Target, ribonuclease VapC from Pseudomonadota: MPSLDTNVLVRWLVADDATQADRVLALLAQAQRRGEPLWVPVTVVLELEWVLRSRYGYRRAQILMALDALLQTRELAWQHEAAVEEALWRCRRDEAPDFADCLHLALAAQAGQTPWWTFDRRAARADPARWLAAPSTDDA

Starting antibody Fv, with VH and VL each numbered sequentially: VH: QVQLVQSGAEVKKPGASVKVSCKAFGYTWIFYFIHWVRQAPGQGLEWVGWILISTGKTNYAQKFQGRVTMTRDTSISTAYMELSRLRSDDTAVYYCARSLLLKEELDIWGQGTMVTVSS VL: DIQMTQSPSSVSASVGDRVTIACRASESIDNPLNWYQQRPGKAPQLLIYAASTLQSGVPSRFSGSGSGTDFTLTINSLQPEDFATYYCQQDYTYPFTFGGGTKLEIK

Folding the sequences together gives this model.
């Protein structure tokens, strides 16, 4: 099963280079004909969100819709798909933290590696996240 | 290049339904919306809603909620808009138009489908 | 809903003239503002998106400017093919809404 780098997904979603976009379409058509999906590492999912937000300036709602559309694509297979789906669900809730924190929390929860310690107060509102408080003077 | 081709003109009576099709030709991205925009004779443009082709998700203008249904068949690259309980003020040219998932402007338009609602 | 108000509703001009069309949003929309050209009996065509970015293939005599609530389309040397109706449209929030149109006619 072949795998994809972040920039391949960017060319497919953003379509800002016609030549490279055509090459991505040919790769997807080949995957469809062979019945063999293209594998996406979870680190690429994380990087993709950052690139779309930080380099292209897309809004949160646009990025979440794009990630959801990619997840529903039959030609793609996902490392830790259930965690990515959970991250999107968490990220759509009111006052949710950024996608990266939602993904970290989802991965930790599904691996049973909890609590997930954070300095992000919004992320710490949901189980199994926990705010890392200053130690008590009584505990010294 | 990419073209959107719509079904032919329709004449309907009040209370009936109409289903307009929009077929995409050429190289198309699977991550795109088909929007529906209507134009009453001599009037401006009015957004009806969209369907996201890859997922089938829809978003309708509140004015059309309960009367409009948008669907797609990805195997033939075709989107549909069905408008029910037609009234005379639904008489318009109905356009389909495309936007890419991350670019919301309507960059490619179909030729339009005239829907006439008369008693 | 964000209302888009275009002015003027129509304008008569000659080939070679400079024409300016205004579009005002009822609320601030930053710059998600598009302009479309519609020739008689034809579908609209995208001219400008994000207030000022020309669509591929659009002649440089077209320009857009503005942000927030006040936007302008300018045609700097009218050609015979420019006589059409022009619509602004916001894509900032749903529902997407269009201006009432400006019909550009030949003198």
């Amino acid at each position: 099963m072949p795998s994809l780098d972040t920039n391949v997904l960017v060319r497919w979603l953003v379509a800002d280079d016609a030549t490279q976009a055509d090459r991505v379409l040919a790769l997807l058509a080949q995957a469809q004909r062979r019945g063999e999906p293209l594998w996406v590492p979870v680190t690429v999912v994380l990087e993709l969100e950052w690139v779309l937000r930080s380099r292209y300036g897309y809004r949160r709602a646009q990025i979440l819709m794009a990630l959801d559309a990619l997840l529903q694509t039959r030609e793609l297979a996902w490392q830790h798909e259930a965690a990515v789906e959970e991250a999107l669900w968490r990220c759509r809730r009111d006052e949710a933290p950024d996608f990266a924190d939602c993904l970290h929390l989802a991965l930790a929860a599904q691996a049973g590696q909890t609590p997930w310690w954070t300095f992000d107060r919004r992320a710490a509102r949901a189980d199994p996240a926990r705010w890392l408080a200053a130690p008590s003077t009584d505990d010294a | 290049q990419v073209q959107l081709v719509q079904s032919g003109a329709e004449v309907k009576k009040p209370g009936a339904s109409v289903k307009v099709s929009c077929k995409a030709f050429g190289y198309t991205w699977i991550f795109y919306f088909i929007h529906w925009v209507r134009q009453a004779p001599g009037q401006g443009l009015e957004w009806v809603g969209w369907i996201l082709i890859s997922t089938g998700k829809t978003n309708y203008a509140q004015k059309f909620q309960g009367r409009v249904t948008m669907t797609r068949d990805t195997s033939i690259s075709t989107a549909y808009m069905e408008l029910s309980r037609l009234r005379s003020d639904d008489t318009a040219v109905y356009y389909c138009a495309r936007s890419l998932l991350l670019k919301e402007e309507l960059d490619i338009w179909g030729q339009g489908t005239m829907v006439t609602v008369s008693s | 809903d964000i209302q888009m108000t275009q002015s003027p509703s129509s304008v008569s001009a000659s080939v070679g003239d400079r024409v300016t069309i205004a579009c005002r949003a009822s609320e601030s929309i930053d710059n998600p503002l598009n302009w479309y050209q519609q020739r008689p009996g034809k579908a609209p065509q995208l001219l400008i998106y994000a207030a000022s970015t020309l669509q591929s293939g659009v002649p440089s005599r077209f320009s857009g400017s503005g942000s927030g609530t006040d936007f302008t389309l300018t045609i700097n040397s009218l050609q015979p093919e420019d006589f059409a109706t022009y619509y602004c449209q916001q894509d900032y929030t749903y529902p997407f809404t269009f201006g009432g149109g400006t019909k550009l006619e030949i003198k």

All structures and binding effects here are computed predictions that await experimental confirmation.

## Design 1

Problem: Would swapping the starting baseline for VH W29N+K103L improve predicted binding?

Solution: No, it is a setback. VH W29 in CDR-H1 rests against target W12, A15 and L25, while VH K103 in CDR-H3 grazes target V14. The variant has no reliable pose. Small, polar asparagine may sacrifice hydrophobic packing, but neither replacement is tested alone.

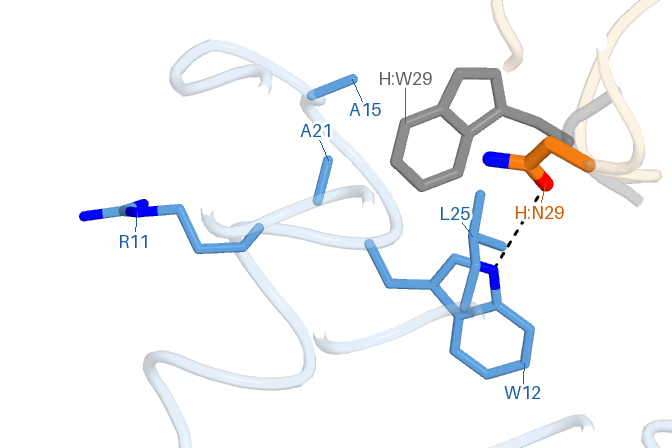
VH W29N is shown near target W12, A15 and L25, with the old side chain gray, the new one orange and the target blue. Each close-up shows one of several predicted models, with close polar atoms joined by dashes; some don't hold up in repeat predictions, and the text doesn't count them.

## Design 2

Problem: Is VH E104L expected to enhance or reduce affinity?

Solution: It is expected to reduce it. VH E104 in CDR-H3 forms a salt bridge with target R59, which leucine cannot make. The variant cannot be placed confidently, suggesting that the charge pair matters in this sequence background.

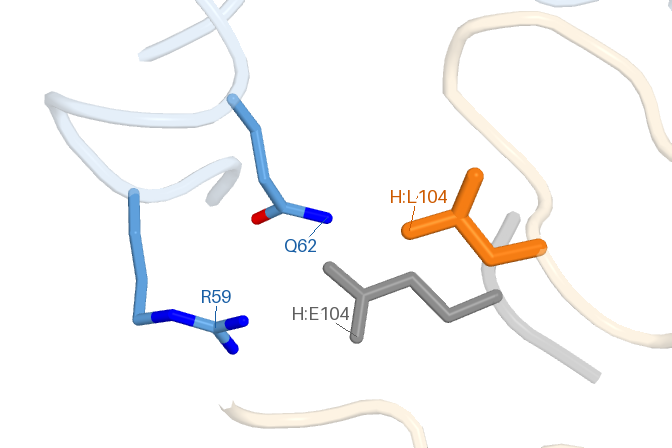
VH E104L is shown with target R59 and Q62.

## Design 3

Problem: Could VH F31Y+E104R cost the binder some of its grip?

Solution: Yes, the predicted grip loosens greatly. VH F31 in CDR-H1 sits among hydrophobic target residues W12, A69 and L70, where a tyrosine hydroxyl may be costly to bury. Arginine at VH 104 could also repel target R59. Without a dependable new pose, both explanations are inferences.

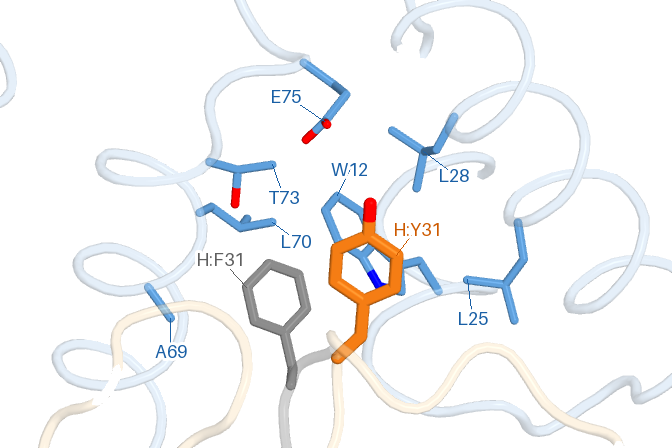
VH F31Y is shown with target W12, A69 and L70.

## Design 4

Problem: Does VH I30T leave binding intact?

Solution: Yes, and predicted binding improves, making this the baseline. VH I30 in CDR-H1 has no consistent contact, whereas threonine brushes target W12, and neighbouring VH W29 gains packing against target L28. The smaller, more polar side chain may help the loop settle.

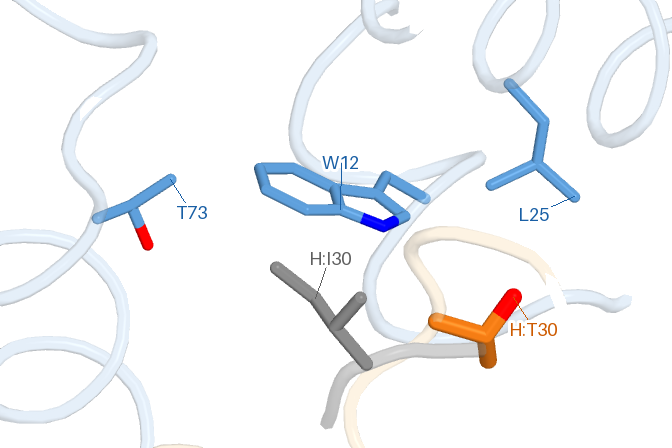
VH I30T is shown with target W12, L25 and T73.

## Design 5

Problem: Is predicted binding up, down or flat after VH T30W+S54Y+L102F?

Solution: Down. VH T30 and VH S54, in CDR-H2, only skim target W12 and A69 respectively, while VH L102 in CDR-H3 nestles against target L13, Y58 and Q62. Three larger aromatic side chains may crowd the interface, though no trustworthy pose shows where.

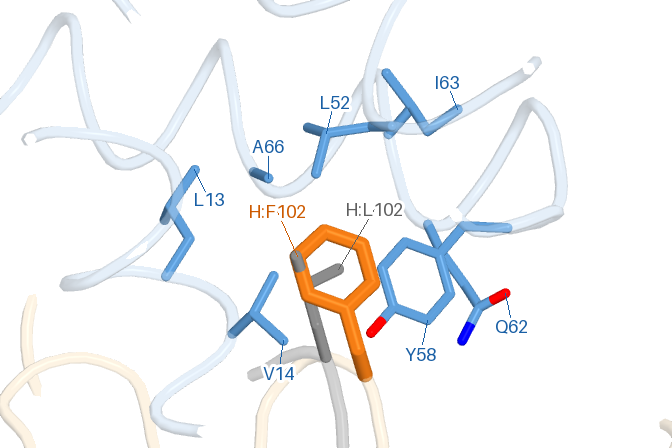
VH L102F is shown with target L13, Y58 and Q62.

## Design 6

Problem: Is VH W29N+S54L + VL Y92D a good or bad idea for binding?

Solution: A bad idea, as predicted binding drops. In the baseline, VH W29 lies against target L25, L28 and Q32. VH S54 lightly touches target A69, as VL Y92 in CDR-L3 does target R59. The new pose is uncertain. This second loss involving VH W29N casts suspicion on it without isolating it.

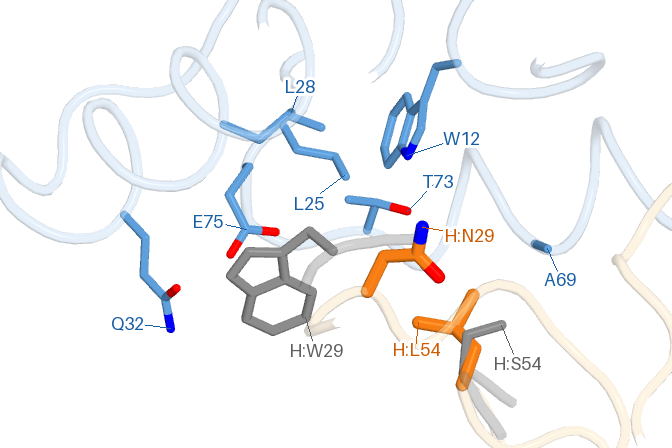
VH W29N+S54L is shown with target L25, L28, Q32 and A69.

## Design 7

Problem: Would trading the baseline for VH L101F+L102I+K103F improve predicted binding?

Solution: No, it is a large setback. In CDR-H3, VH L101 meets target A66, VH L102 meets target L13, Y58 and Q62, and VH K103 has no lasting partner. No convincing pose emerges. Added rings, or isoleucine's branching near the backbone, may spoil the fit despite being hydrophobic.

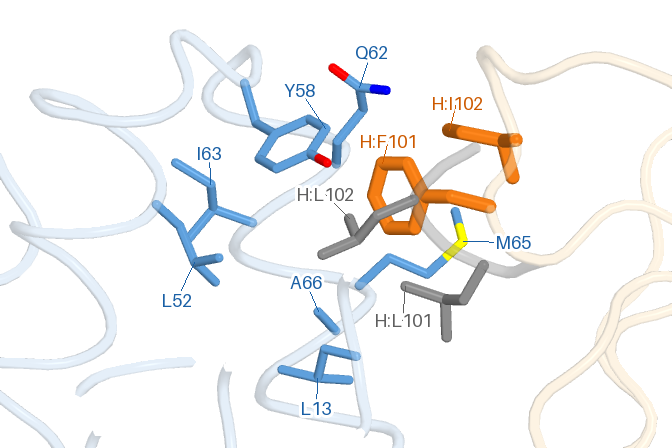
VH L101F+L102I is laid onto the earlier design's pose, near target L13, Y58, Q62 and A66.

## Design 8

Problem: Should we expect VH L101H+E104Y to enhance or reduce affinity?

Solution: Expect a sharp reduction. Histidine brings polarity where VH L101 packs against target A66, and tyrosine replaces the VH glutamate that hydrogen-bonds to target Q62 in this baseline. Either could hurt, but the new contacts cannot be assigned reliably.

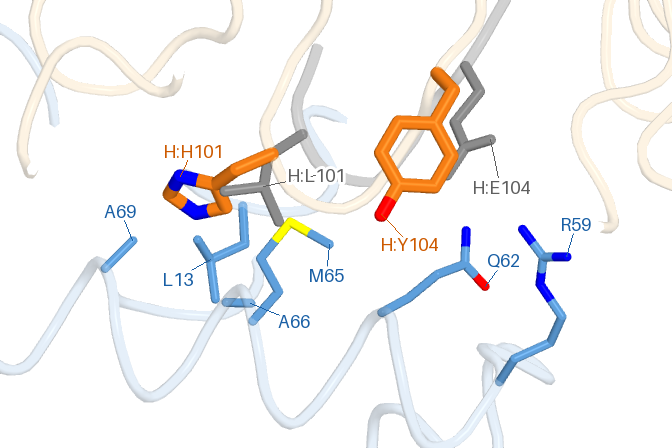
VH L101H+E104Y is shown with target R59, Q62, M65 and A66.

## Design 9

Problem: Could VH W29V+T30L+L102W weaken the binder's grip?

Solution: Yes, the modelled grip loosens severely. Valine offers less surface than VH W29 to target L25, L28 and Q32, while VH T30L adds bulk near target W12. Tryptophan may be too large for the space VH L102 occupies beside target L13 and Y58. The pose is unresolved, as is each replacement's share of the loss.

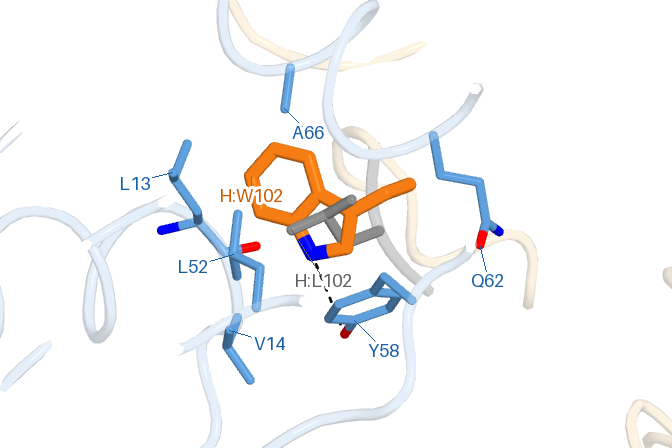
VH L102W is shown with target L13, V14, L52 and Y58.

## Design 10

Problem: Does VH W29F+T55N leave binding intact?

Solution: Yes, predicted binding is essentially untouched, and the baseline stays. VH F29 loses tryptophan's contacts with target L25, L28 and Q32. In CDR-H2, VH N55 keeps target Q72 but loses A69. The pose shifts: VH F31 exchanges target L13, A69 and L70 for L28 and E75, and VH L52 reaches target A69. These gains may offset the losses.

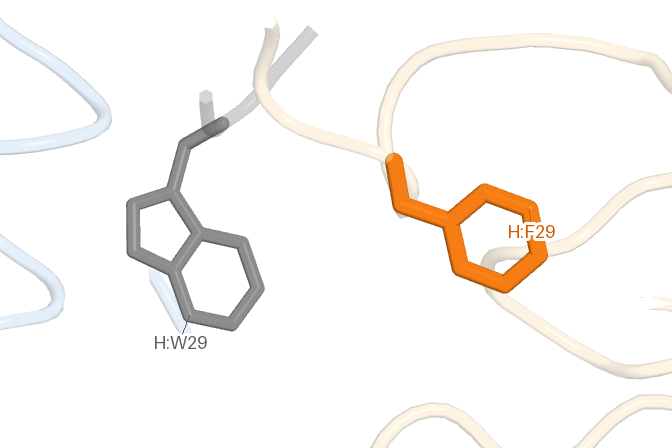
VH W29F is shown with the old binder laid onto the new pose and no target residue close enough to draw.

## Design 11

Problem: Up, down or flat: where does predicted binding go after VH T28N+K103Q?

Solution: Up, and both replacements join the baseline. Neither old residue holds a steady contact, but VH N28 in CDR-H1 now packs against target L25, and VH Q103 against target Y58. Elsewhere, VH K57 gains a salt bridge with target D68, VH L100 meets target V14, and VH W29 loses target L28. The broader packing plausibly helps, though neither replacement can be credited alone.

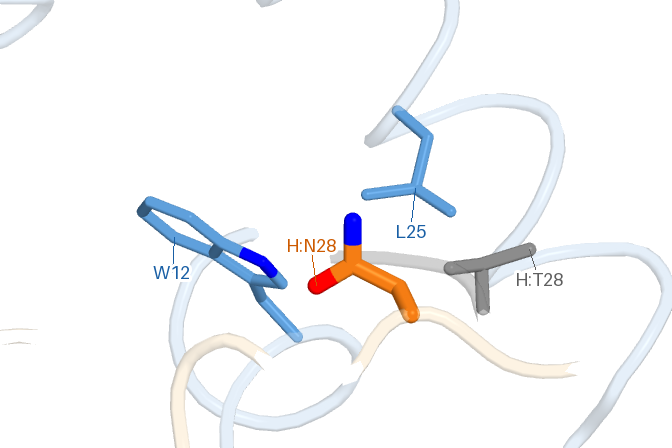
VH T28N is shown near target W12 and L25, with the old binder laid onto the new pose.

## Design 12

Problem: VH L52W+L102I: good idea or bad idea for binding?

Solution: Bad idea, since predicted binding falls steeply. VH L52 in CDR-H2 leans on target M65, and VH L102 fits among target L13, Y58, Q62 and A66. The variant finds no credible placement. Tryptophan's bulk or isoleucine's shape may disrupt this packing.

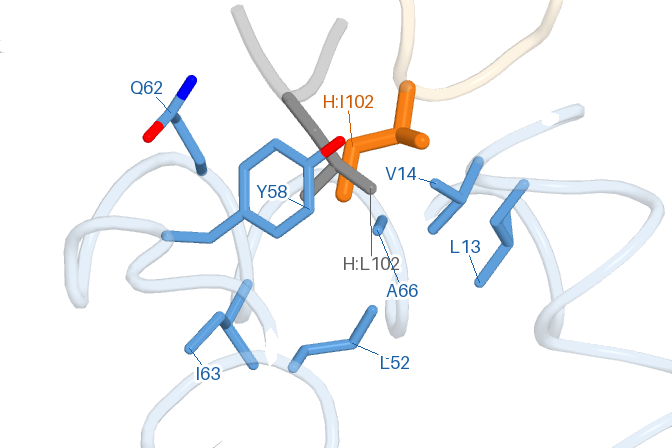
VH L102I is shown with target L13, Y58, Q62 and A66.

## Design 13

Problem: Would switching to VH W50E+L52I+L102V improve on the baseline?

Solution: No, a major setback is predicted. VH W50 and L52 in CDR-H2 both cover target M65, a poor partner for charged glutamate. Valine also shortens the reach of VH 102 toward target L13 and Y58. Lost hydrophobic packing is a plausible cause, with no firm pose to confirm it.

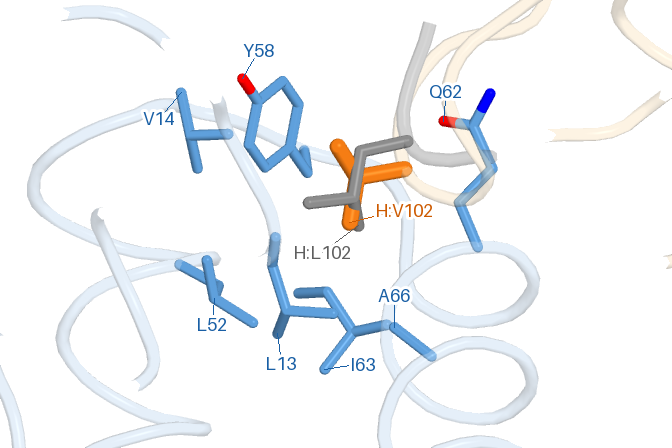
VH L102V is shown with target L13, Y58, Q62 and A66.

## Design 14

Problem: Is VH K57E+Q103L+E104L expected to enhance or reduce affinity?

Solution: It is expected to enhance it greatly, and becomes the baseline. VH L103 keeps glutamine's contact with target Y58. VH L104 packs against target Q62, whereas the baseline's glutamate only grazes target R59 and Q62. Unlike in design 2, VH E104L has no salt bridge to break, which may explain the contrast.

In CDR-H2, VH K57E removes a like-charge approach to target R92 but turns the salt bridge with target D68 into possible repulsion. VH L102 also loses target Q62. The contacts therefore only partly explain this large joint gain.

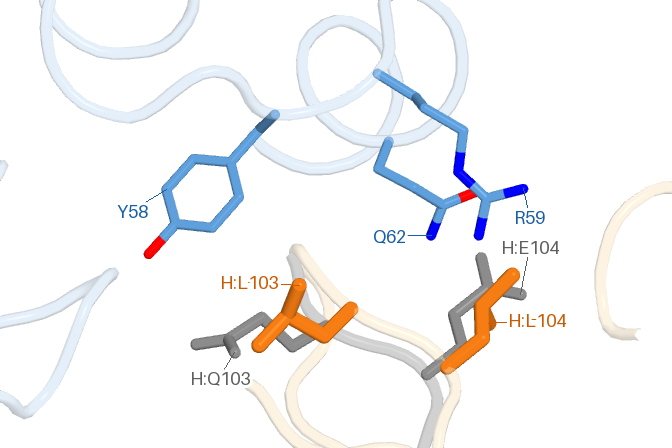
VH Q103L+E104L is shown with target Y58, R59 and Q62.

## What the predictions favor

Design 14 ranks best overall, with predicted binding far above the start. It carries VH T28N+I30T+K57E+K103L+E104L.

Final sequence: VH: QVQLVQSGAEVKKPGASVKVSCKAFGYNWTFYFIHWVRQAPGQGLEWVGWILISTGETNYAQKFQGRVTMTRDTSISTAYMELSRLRSDDTAVYYCARSLLLLLELDIWGQGTMVTVSS VL: DIQMTQSPSSVSASVGDRVTIACRASESIDNPLNWYQQRPGKAPQLLIYAASTLQSGVPSRFSGSGSGTDFTLTINSLQPEDFATYYCQQDYTYPFTFGGGTKLEIK

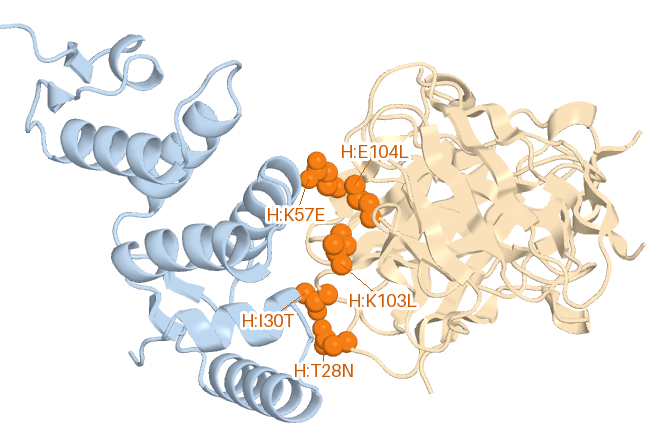
The final complex is shown with the target pale blue, the binder pale orange and side chains that differ from the start as orange spheres.

The predictions favor a largely hydrophobic interface built around leucines at VH 100 to 104. VH L102 sits among target L13, V14, L52, Y58, I63 and A66. VH L101 packs against target M65 and A66 and makes a backbone hydrogen bond with target Q62, while the flanking leucines cover target V14, Y58 and Q62.

Around them, the models favor aromatic side chains: VH F31 against target W12, L13, A69 and L70, and VH F33 and W50 against target M65. Small polar residues suit VH 28, 30 and 55. Acidic VL D91 supplies a salt bridge to target R59, which VL P32 also contacts.

The predictions argue for keeping VH L102, since every design with a larger, smaller or differently branched residue there loses, although always alongside other replacements. With the same caveat, they disfavor replacing VH F31, W50, L52 or L101, or giving up an aromatic ring at VH 29. Charge depends on context: VH E104L is unfavorable alone where glutamate pairs with target R59, yet belongs to the most favored combination.